Nanobody substitutions against a bacterial DUF3168 domain-containing protein

Target, the DUF3168 domain-containing protein: MLNELRDSITSDLTTAGIKALGYIGEVITPPCALVVPSEPYLKRPDATERIPFRKVKANVDVLLLVPREGGEKAAAALIDDLIEDAYRALNQNHDIKAASRPGVVTVSGSKYVGSVLSIEALAEEP

Starting nanobody (numbered sequentially, as is the target): QVQLVESGGGLVQAGGSLRLSCAASRRGYIIKLMAWFRQAPGKEREFVAKIRWDSGSTTYGDSVKGRFTISRDKGKNTVYLQMDSLKPEDTAVYYCAARVVYEVRGRGSTEIYWGQGTQVTVSS

Predicted complex (target, then binder):
Amino acid sequence: MLNELRDSITSDLTTAGIKALGYIGEVITPPCALVVPSEPYLKRPDATERIPFRKVKANVDVLLLVPREGGEKAAAALIDDLIEDAYRALNQNHDIKAASRPGVVTVSGSKYVGSVLSIEALAEEP
Amino acid sequence: QVQLVESGGGLVQAGGSLRLSCAASRRGYIIKLMAWFRQAPGKEREFVAKIRWDSGSTTYGDSVKGRFTISRDKGKNTVYLQMDSLKPEDTAVYYCAARVVYEVRGRGSTEIYWGQGTQVTVSS
Repeated sequence: MLNELRDSITSDLTTAGIKALGYIGEVITPPCALVVPSEPYLKRPDATERIPFRKVKANVDVLLLVPREGGEKAAAALIDDLIEDAYRALNQNHDIKAASRPGVVTVSGSKYVGSVLSIEALAEEP
Repeated sequence: QVQLVESGGGLVQAGGSLRLSCAASRRGYIIKLMAWFRQAPGKEREFVAKIRWDSGSTTYGDSVKGRFTISRDKGKNTVYLQMDSLKPEDTAVYYCAARVVYEVRGRGSTEIYWGQGTQVTVSS
């Protein structure tokens, strides 16, 4: 269930030509997207929501990364284009809630310029 | 690997014009975006202009709007920067950048490449 959600997101990114990586044990080669669990990873729908019986909400983040080559402001100008392409690639099959302001992020001790696309999905209750 | 080759830089008097070119190699990839940046000594690299390859949609930095024009020739995989009404403040090394997509082991992969830079000097 959750693996299938992350795999679907990964597949849509890859089809659009965006290198997609899991969140554990992979070598980071920007520009790329990390497909990571968000907080909270699973959540019960609110009592006021009209969601199908035995469904839960799952949250997955897509962390887009570009190299800092040429400076952080140059990287920020370049990541906008990647954000738009990733949005178009994911919006066909996924519910994108937000894109974060680009900024410096640290991943595995290295610094990049990054932005997070927040995805929410309905998933089958375990 | 994509190679970006810039040309057209040089010395010009204030008020003059220059046209920069940046040619991308013709190998199995799709260009998504090409852009121009510039860097004066002791300053951060500054965004100048960008063009989305498919649509031709352009965006300019505030300091060059109305004076600079970015364009592309898709057949030559080449981006141009027409620089008019040049000012001494435009003196910088101008860099071409490209974002491309190519297939690696059956998966799409996006990459960003930079050119070597070309010097533009605008004298008073």

All structures and binding outcomes described here were predicted by a model, not measured.

1. The first candidate combined Arg52Leu in the nanobody's CDR2 with Glu111Phe and Ile112Phe in CDR3. The model suggested that these substitutions left affinity far lower than in the starting design. Originally, Arg52 formed salt bridges with target Asp81 and Asp85, Glu111 paired with target Lys19, and Ile112 lay against target Pro31, Val66 and Leu78. The candidate could not be placed reliably on the target. Lost charge pairing or crowding by the new rings may have been responsible, but their effects could not be separated.

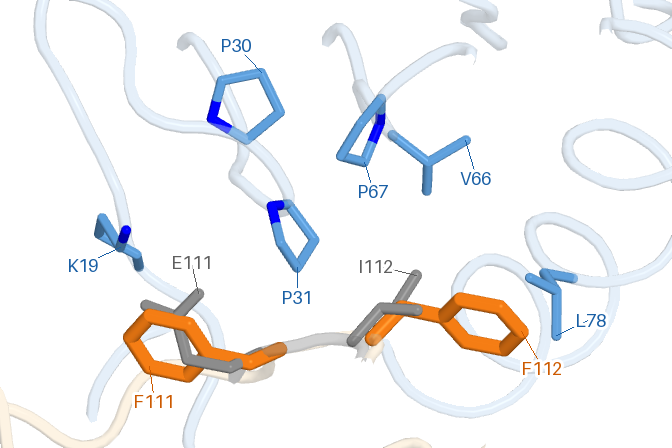
Ile112Phe and Glu111Phe overlaid on the earlier design's pose near target Lys19, Pro31, Val66 and Leu78, with old side chains gray, new ones orange and target residues blue. In every panel, a dashed line is a polar contact in that particular model; only those that persist from model to model count as bonds in the text.

2. With Arg52Lys, Ser109Lys and Ile112Leu, the complex was predicted to weaken greatly relative to the starting design. Lysine kept the positive charge at 52 with a shorter reach, and leucine kept the hydrophobic character at 112 with different branching. Ser109, in CDR3, had only grazed target Gly17 and Lys19, and a lysine there might have been repelled by Lys19. No dependable binding geometry emerged to show which change mattered.

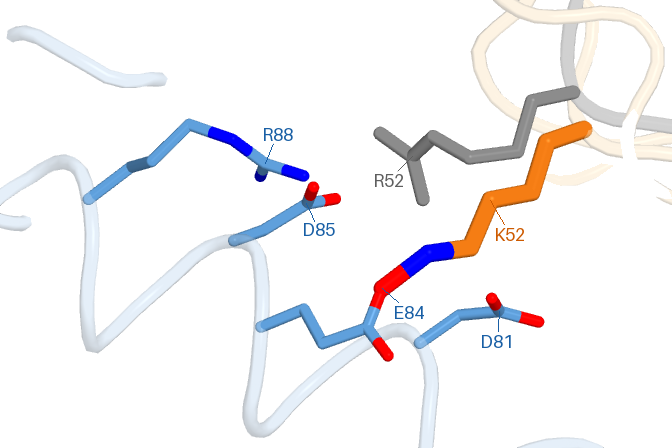
Arg52Lys with target Asp81, Glu84, Asp85 and Arg88.

3. In the Thr110Gln candidate, predicted recognition of the target was far poorer than in the starting design. Thr110, in CDR3, had rested on target Pro31 and joined its backbone to that of target Gly17 through a hydrogen bond. Glutamine is longer and lacks threonine's beta branch, but could in principle make the same backbone bond. The model found no convincing placement, and the original contacts did not explain so large a loss.

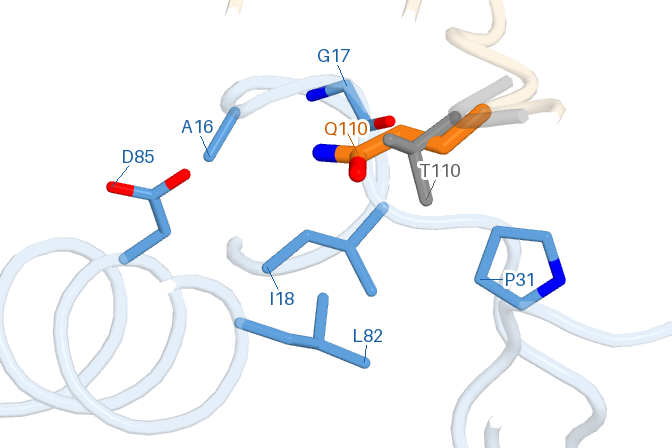
Thr110Gln with target Gly17, Ile18, Pro31 and Leu82.

4. For the Arg52Asn candidate, the interface was predicted to bind worse than that of the starting design. The short, neutral asparagine only brushed target Asp81 and Arg88, and the salt bridges from this position to Asp81 and Asp85 were gone. Arginine's attraction to this acidic stretch of helix therefore appeared to outweigh any repulsion from the nearby target Arg88.

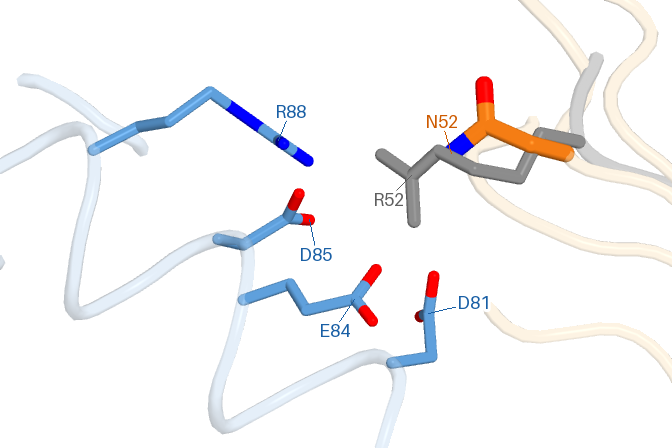
Arg52Asn beside target Asp81, Glu84, Asp85 and Arg88.

5. The model suggested that Leu33Trp, Gly108Arg and Glu111Phe together left affinity far below that of the starting design. Leu33, in CDR1, had sat against target Asp81, while Gly108, in CDR3, had skimmed target Thr14, Gly17, Ile18 and Lys19. Every substitution added bulk, and phenylalanine also removed the charge that paired with target Lys19. Crowding was a plausible cause, though the bound arrangement was too uncertain to confirm it.

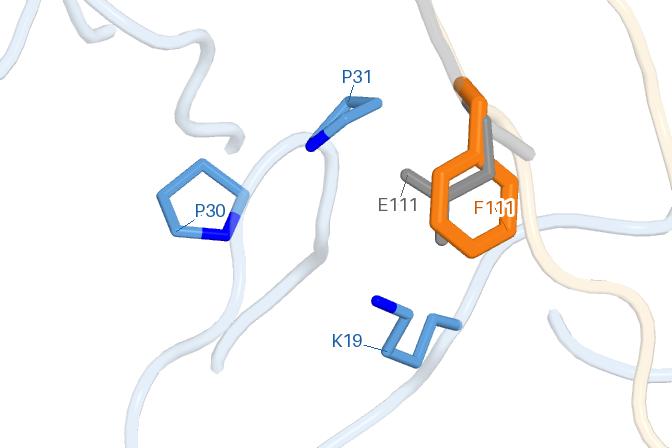
Glu111Phe overlaid on the earlier design's pose, with target Lys19, Pro30 and Pro31.

6. With Gly108Pro, the modelled complex stayed about as strong as before. Proline settled against target Thr14 and Gly17, which glycine had hardly reached. Elsewhere, nanobody Lys50 gained packing and a salt bridge with target Asp81, while nanobody Arg99 lost its salt bridge to that residue. The gains and the loss may have offset each other, and the starting design remained the best design so far.

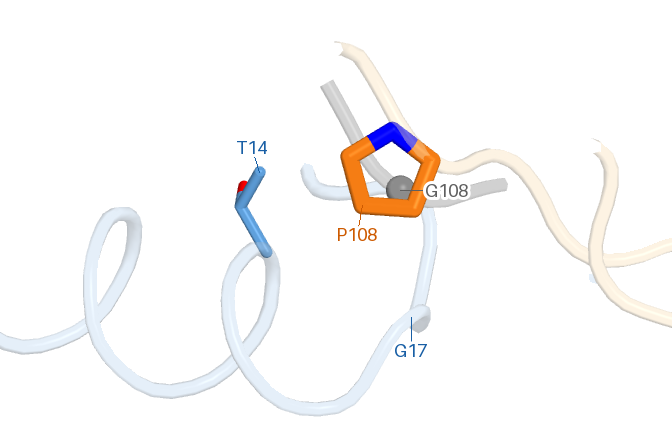
Gly108Pro with target Thr14 and Gly17.

7. In the Gly108Lys candidate, predicted recognition improved over the starting design. Lysine lay against target Gly17 and formed a hydrogen bond to the backbone of target Thr15, near where a helix gives way to a loop. Backbone carbonyls are often exposed at such helix ends, which may have suited a long, positively charged hydrogen-bond donor. Gly108Lys was carried forward.

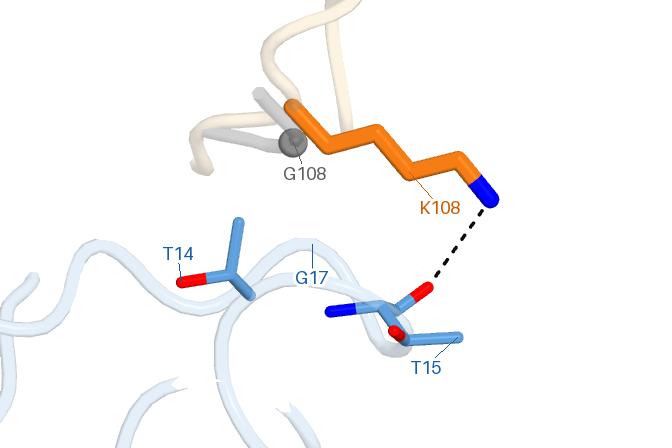
Gly108Lys with target Thr14, Thr15 and Gly17.

8. For the candidate with Lys108Arg, Ser109Asp and Ile112Phe, the interface was predicted to bind far worse than in the best design so far. Arginine could in principle still donate a hydrogen bond to target Thr15, and aspartate could attract target Lys19, but no reliable complex supported either idea. Phenylalanine may have been too large for the space isoleucine occupied among target Pro31, Val66 and Leu78, although it was not tested alone.

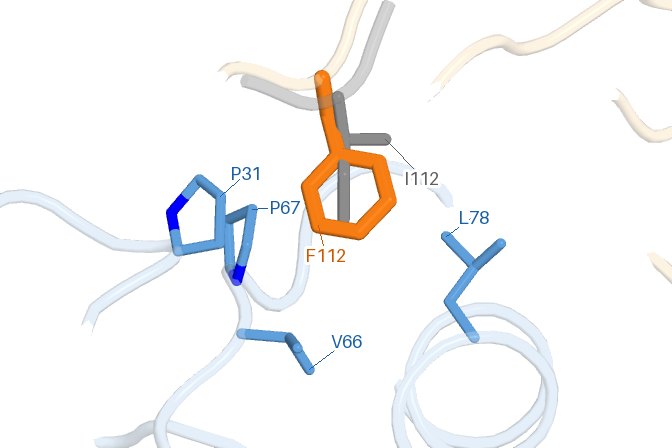
Ile112Phe among target Pro31, Val66, Pro67 and Leu78.

9. The model suggested that Lys108Pro, Thr110Gln and Glu111Ser left affinity higher than in the best design so far. Pro108 gave up the hydrogen bond to target Thr15 and rested on Thr14 and Gly17. Gln110 stayed against target Pro31 and hydrogen-bonded to the Gly17 backbone, replacing threonine's backbone-to-backbone link. Ser111 lost the salt bridge to target Lys19 and only brushed Pro31, while nanobody framework residue Trp114 gained contact with target Gly70. Made singly in the starting design, proline at 108 had been neutral and glutamine at 110 very unfavorable, so the benefit seemed to depend on context, perhaps through the shape of CDR3. All three substitutions were carried forward.

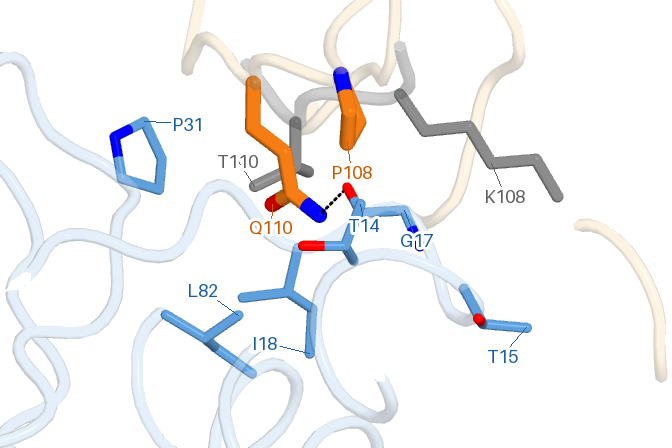
Thr110Gln and Lys108Pro with target Thr14, Thr15, Gly17 and Pro31.

10. Owing to Ser109Arg, the complex was predicted to weaken sharply relative to the best design so far. Serine had made only glancing contact with target Gly17 and Lys19, yet with arginine the model could not settle on a binding mode. The larger side chain may have lacked room or disturbed the loop, with repulsion from Lys19 a possible further cost.

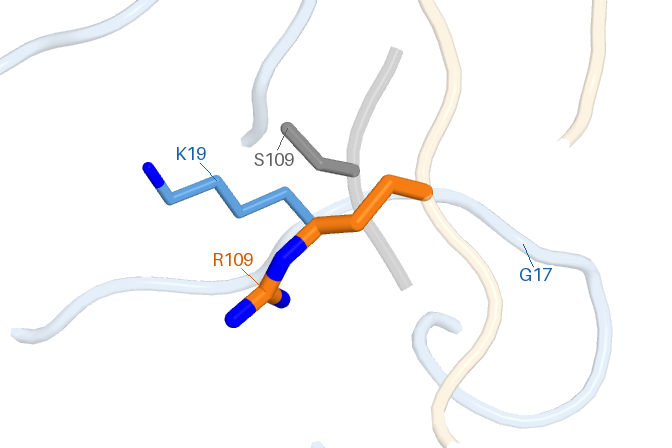
Ser109Arg beside target Gly17 and Lys19.

11. In the candidate with Val101Ile, Ser109Gly and Ile112Thr, all in CDR3, predicted recognition was far poorer than in the best design so far. Isoleucine enlarged a side chain that had lain against target Gly17, and glycine could have loosened the loop. Threonine brought a smaller, polar side chain to the position facing the hydrophobic target residues Pro31, Val66 and Leu78. Any of these might have contributed, and the new contacts could not be established.

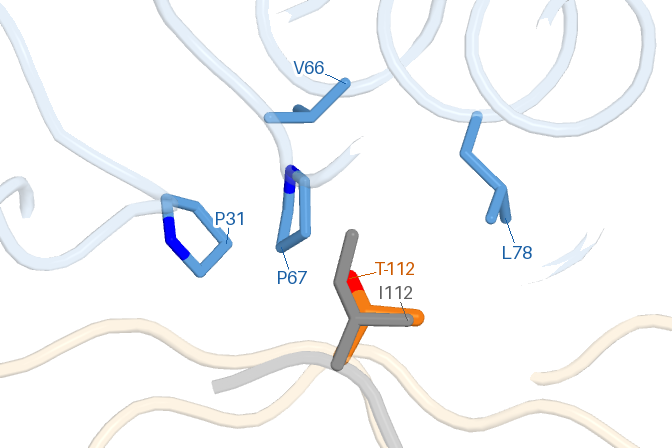
Ile112Thr overlaid on the earlier design's pose, with target Pro31, Val66, Pro67 and Leu78.

12. For the candidate with Leu33Gln, Arg52Lys and Ser109Ile, computed binding was far worse than for the best design so far. The substitutions at 33 and 52 both altered residues that had met target Asp81, and lysine offered less reach and hydrogen-bonding capacity than arginine. Isoleucine added branched bulk near target Gly17 and Lys19. Without a trustworthy structure of the complex, the loss could not be assigned to either region.

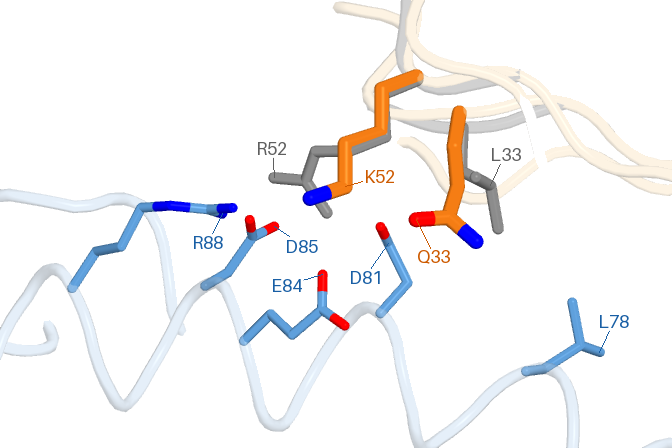
Arg52Lys and Leu33Gln overlaid on the earlier design's pose, with target Leu78, Asp81, Glu84, Asp85 and Arg88.

13. The model suggested that Glu103Trp left affinity higher than in the best design so far. Glutamate at this CDR3 position had made no consistent contact with the target, whereas tryptophan lay against target Gly17. Glycine leaves its backbone accessible, and a broad indole ring may have been well suited to covering it. Glu103Trp was carried forward.

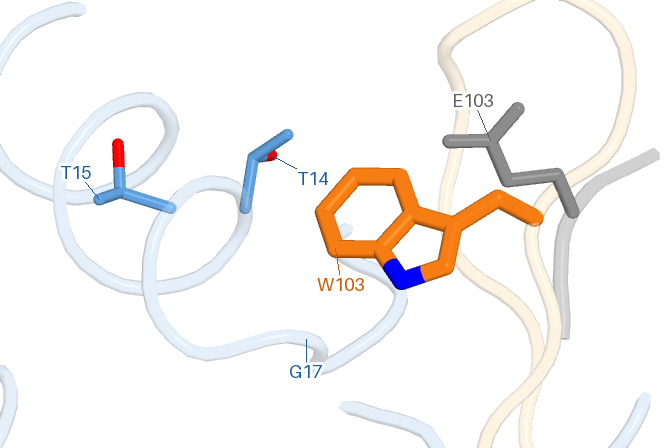
Glu103Trp with target Thr14, Thr15 and Gly17.

14. Owing to Pro108Leu, the modelled complex became much weaker than that of the best design so far. Proline had fitted against target Thr14 and Gly17, while the leucine candidate had no well-defined position on the target. Size alone was an unlikely explanation, since lysine had been favorable here in an earlier background. Leucine offered neither proline's backbone restraint, glycine's freedom nor lysine's hydrogen bond, and its branched shape may have fitted poorly.

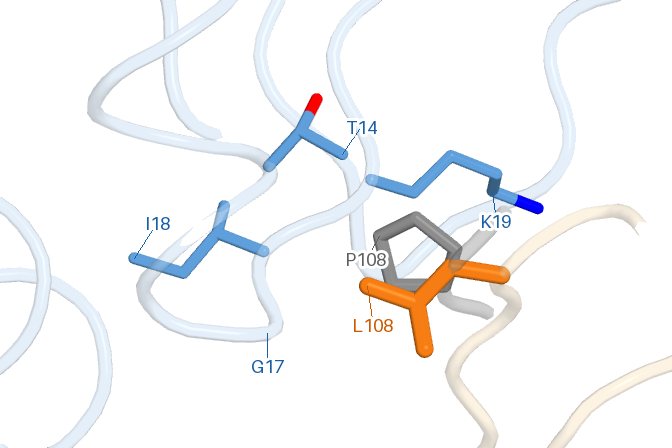
Pro108Leu with target Thr14, Gly17, Ile18 and Lys19.

15. In the candidate with Trp103Glu, Pro108Gly and Gln110Thr, predicted recognition was far poorer than in the best design so far. These substitutions restored the starting sequence apart from Ser111. Thr110 regained its backbone-to-backbone hydrogen bond with target Gly17, but position 103 lost its hold on Gly17, position 108 only skimmed the target, and nanobody Trp114 lost contact with target Gly70. Ser111 alone thus did not account for the accumulated gains, which probably relied on closer packing around Gly17.

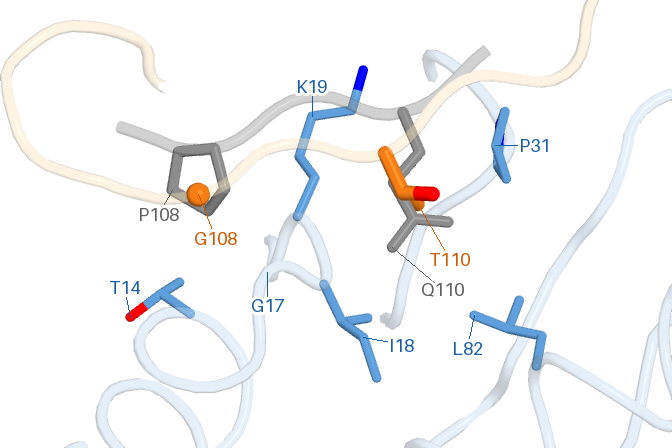
Gln110Thr and Pro108Gly with target Thr14, Gly17, Lys19 and Pro31.

16. For the candidate with Arg52Gly, Arg99Tyr and Ile112Ser, the interface was predicted to bind far worse. In the best design so far, Arg52 formed salt bridges with target Asp81, Glu84 and Asp85. Arg99, in CDR3, paired with target Asp85, hydrogen-bonded to the Asp81 backbone and lay against Leu82. The substitutions removed both positive charges along with the hydrophobic side chain facing target Pro31, Val66 and Leu78. This combined loss probably explained why no credible bound arrangement was found.

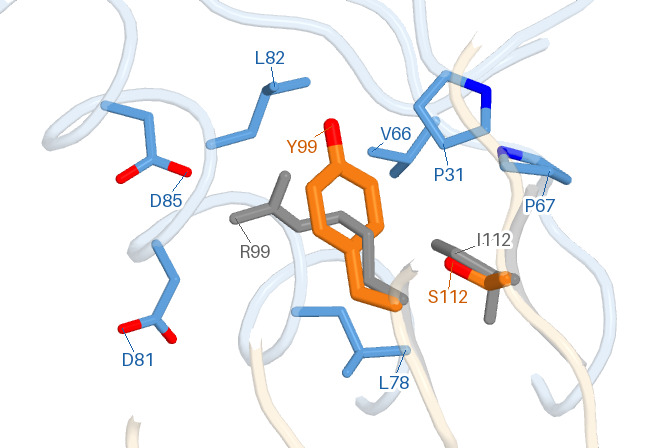
Arg99Tyr and Ile112Ser overlaid on the earlier design's pose, with target Pro31, Val66, Leu78, Asp81, Leu82 and Asp85.

17. The model suggested that Ser109Leu left affinity far lower than in the best design so far. Serine had only grazed target Lys19, and the leucine candidate could not be positioned with confidence. Since neutral leucine and charged arginine both fared badly, charge repulsion could not be the whole explanation. The position may have needed serine's small size or its hydroxyl to maintain the loop's shape.

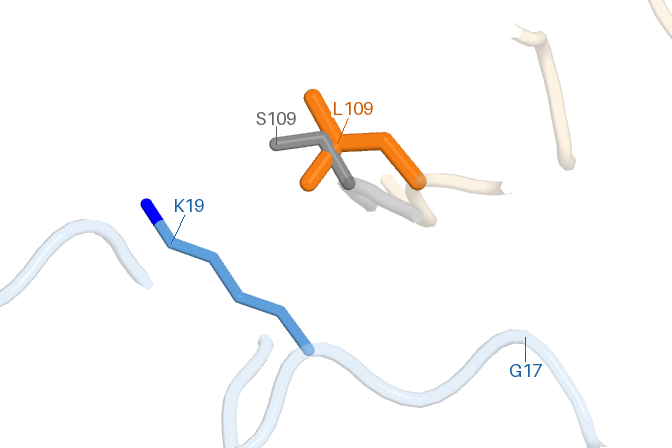
Ser109Leu beside target Gly17 and Lys19.

The best design overall was candidate 13, which differed from the start by Glu103Trp, Gly108Pro, Thr110Gln and Glu111Ser, all in CDR3. It was predicted to bind far better than the starting nanobody, and its interface was modelled with confidence.

Final sequence: QVQLVESGGGLVQAGGSLRLSCAASRRGYIIKLMAWFRQAPGKEREFVAKIRWDSGSTTYGDSVKGRFTISRDKGKNTVYLQMDSLKPEDTAVYYCAARVVYWVRGRPSQSIYWGQGTQVTVSS

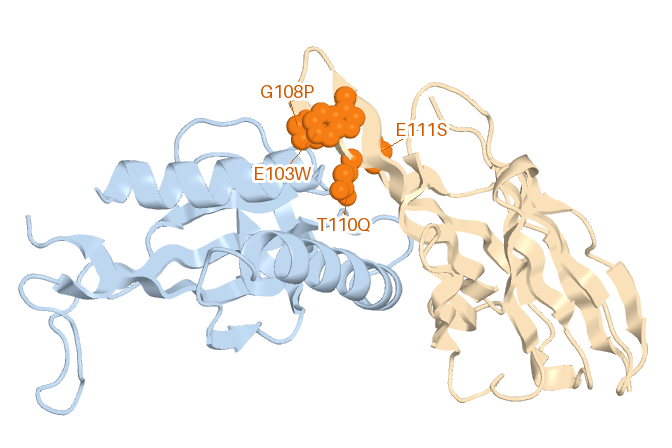
The whole final complex, with the target pale blue, the nanobody pale orange and the side chains that differ from the start shown as orange spheres.

The predictions favored a binder that met the target's acidic helix with long, positively charged side chains. Nanobody Lys50, Arg52 and Arg99 together engaged target Asp81, Glu84 and Asp85, with nanobody Leu33 packed alongside. Next to this, the target offered a largely hydrophobic surface. Nanobody Ile112 covered target Pro31, Val66 and Leu78, and the framework aromatics Phe37, Phe47 and Trp114 between them covered target Ala74, Ala77 and Leu78.

The predicted gains came around target Gly17, where the favored CDR3 kept Val101, added a broad aromatic ring at 103, and combined Pro108 and a hydrogen-bonding Gln110 with Ser111. Those last three were best treated as a set, since glutamine alone fared very poorly in the starting loop.

The single substitutions argued against a short, neutral residue at 52, leucine at 108 and bulky replacements for Ser109, despite how little that serine touched the target. Every candidate that replaced Leu33, Arg99 or Ile112 was also predicted to bind far worse, but always with other substitutions present, so the case for keeping those residues was less direct.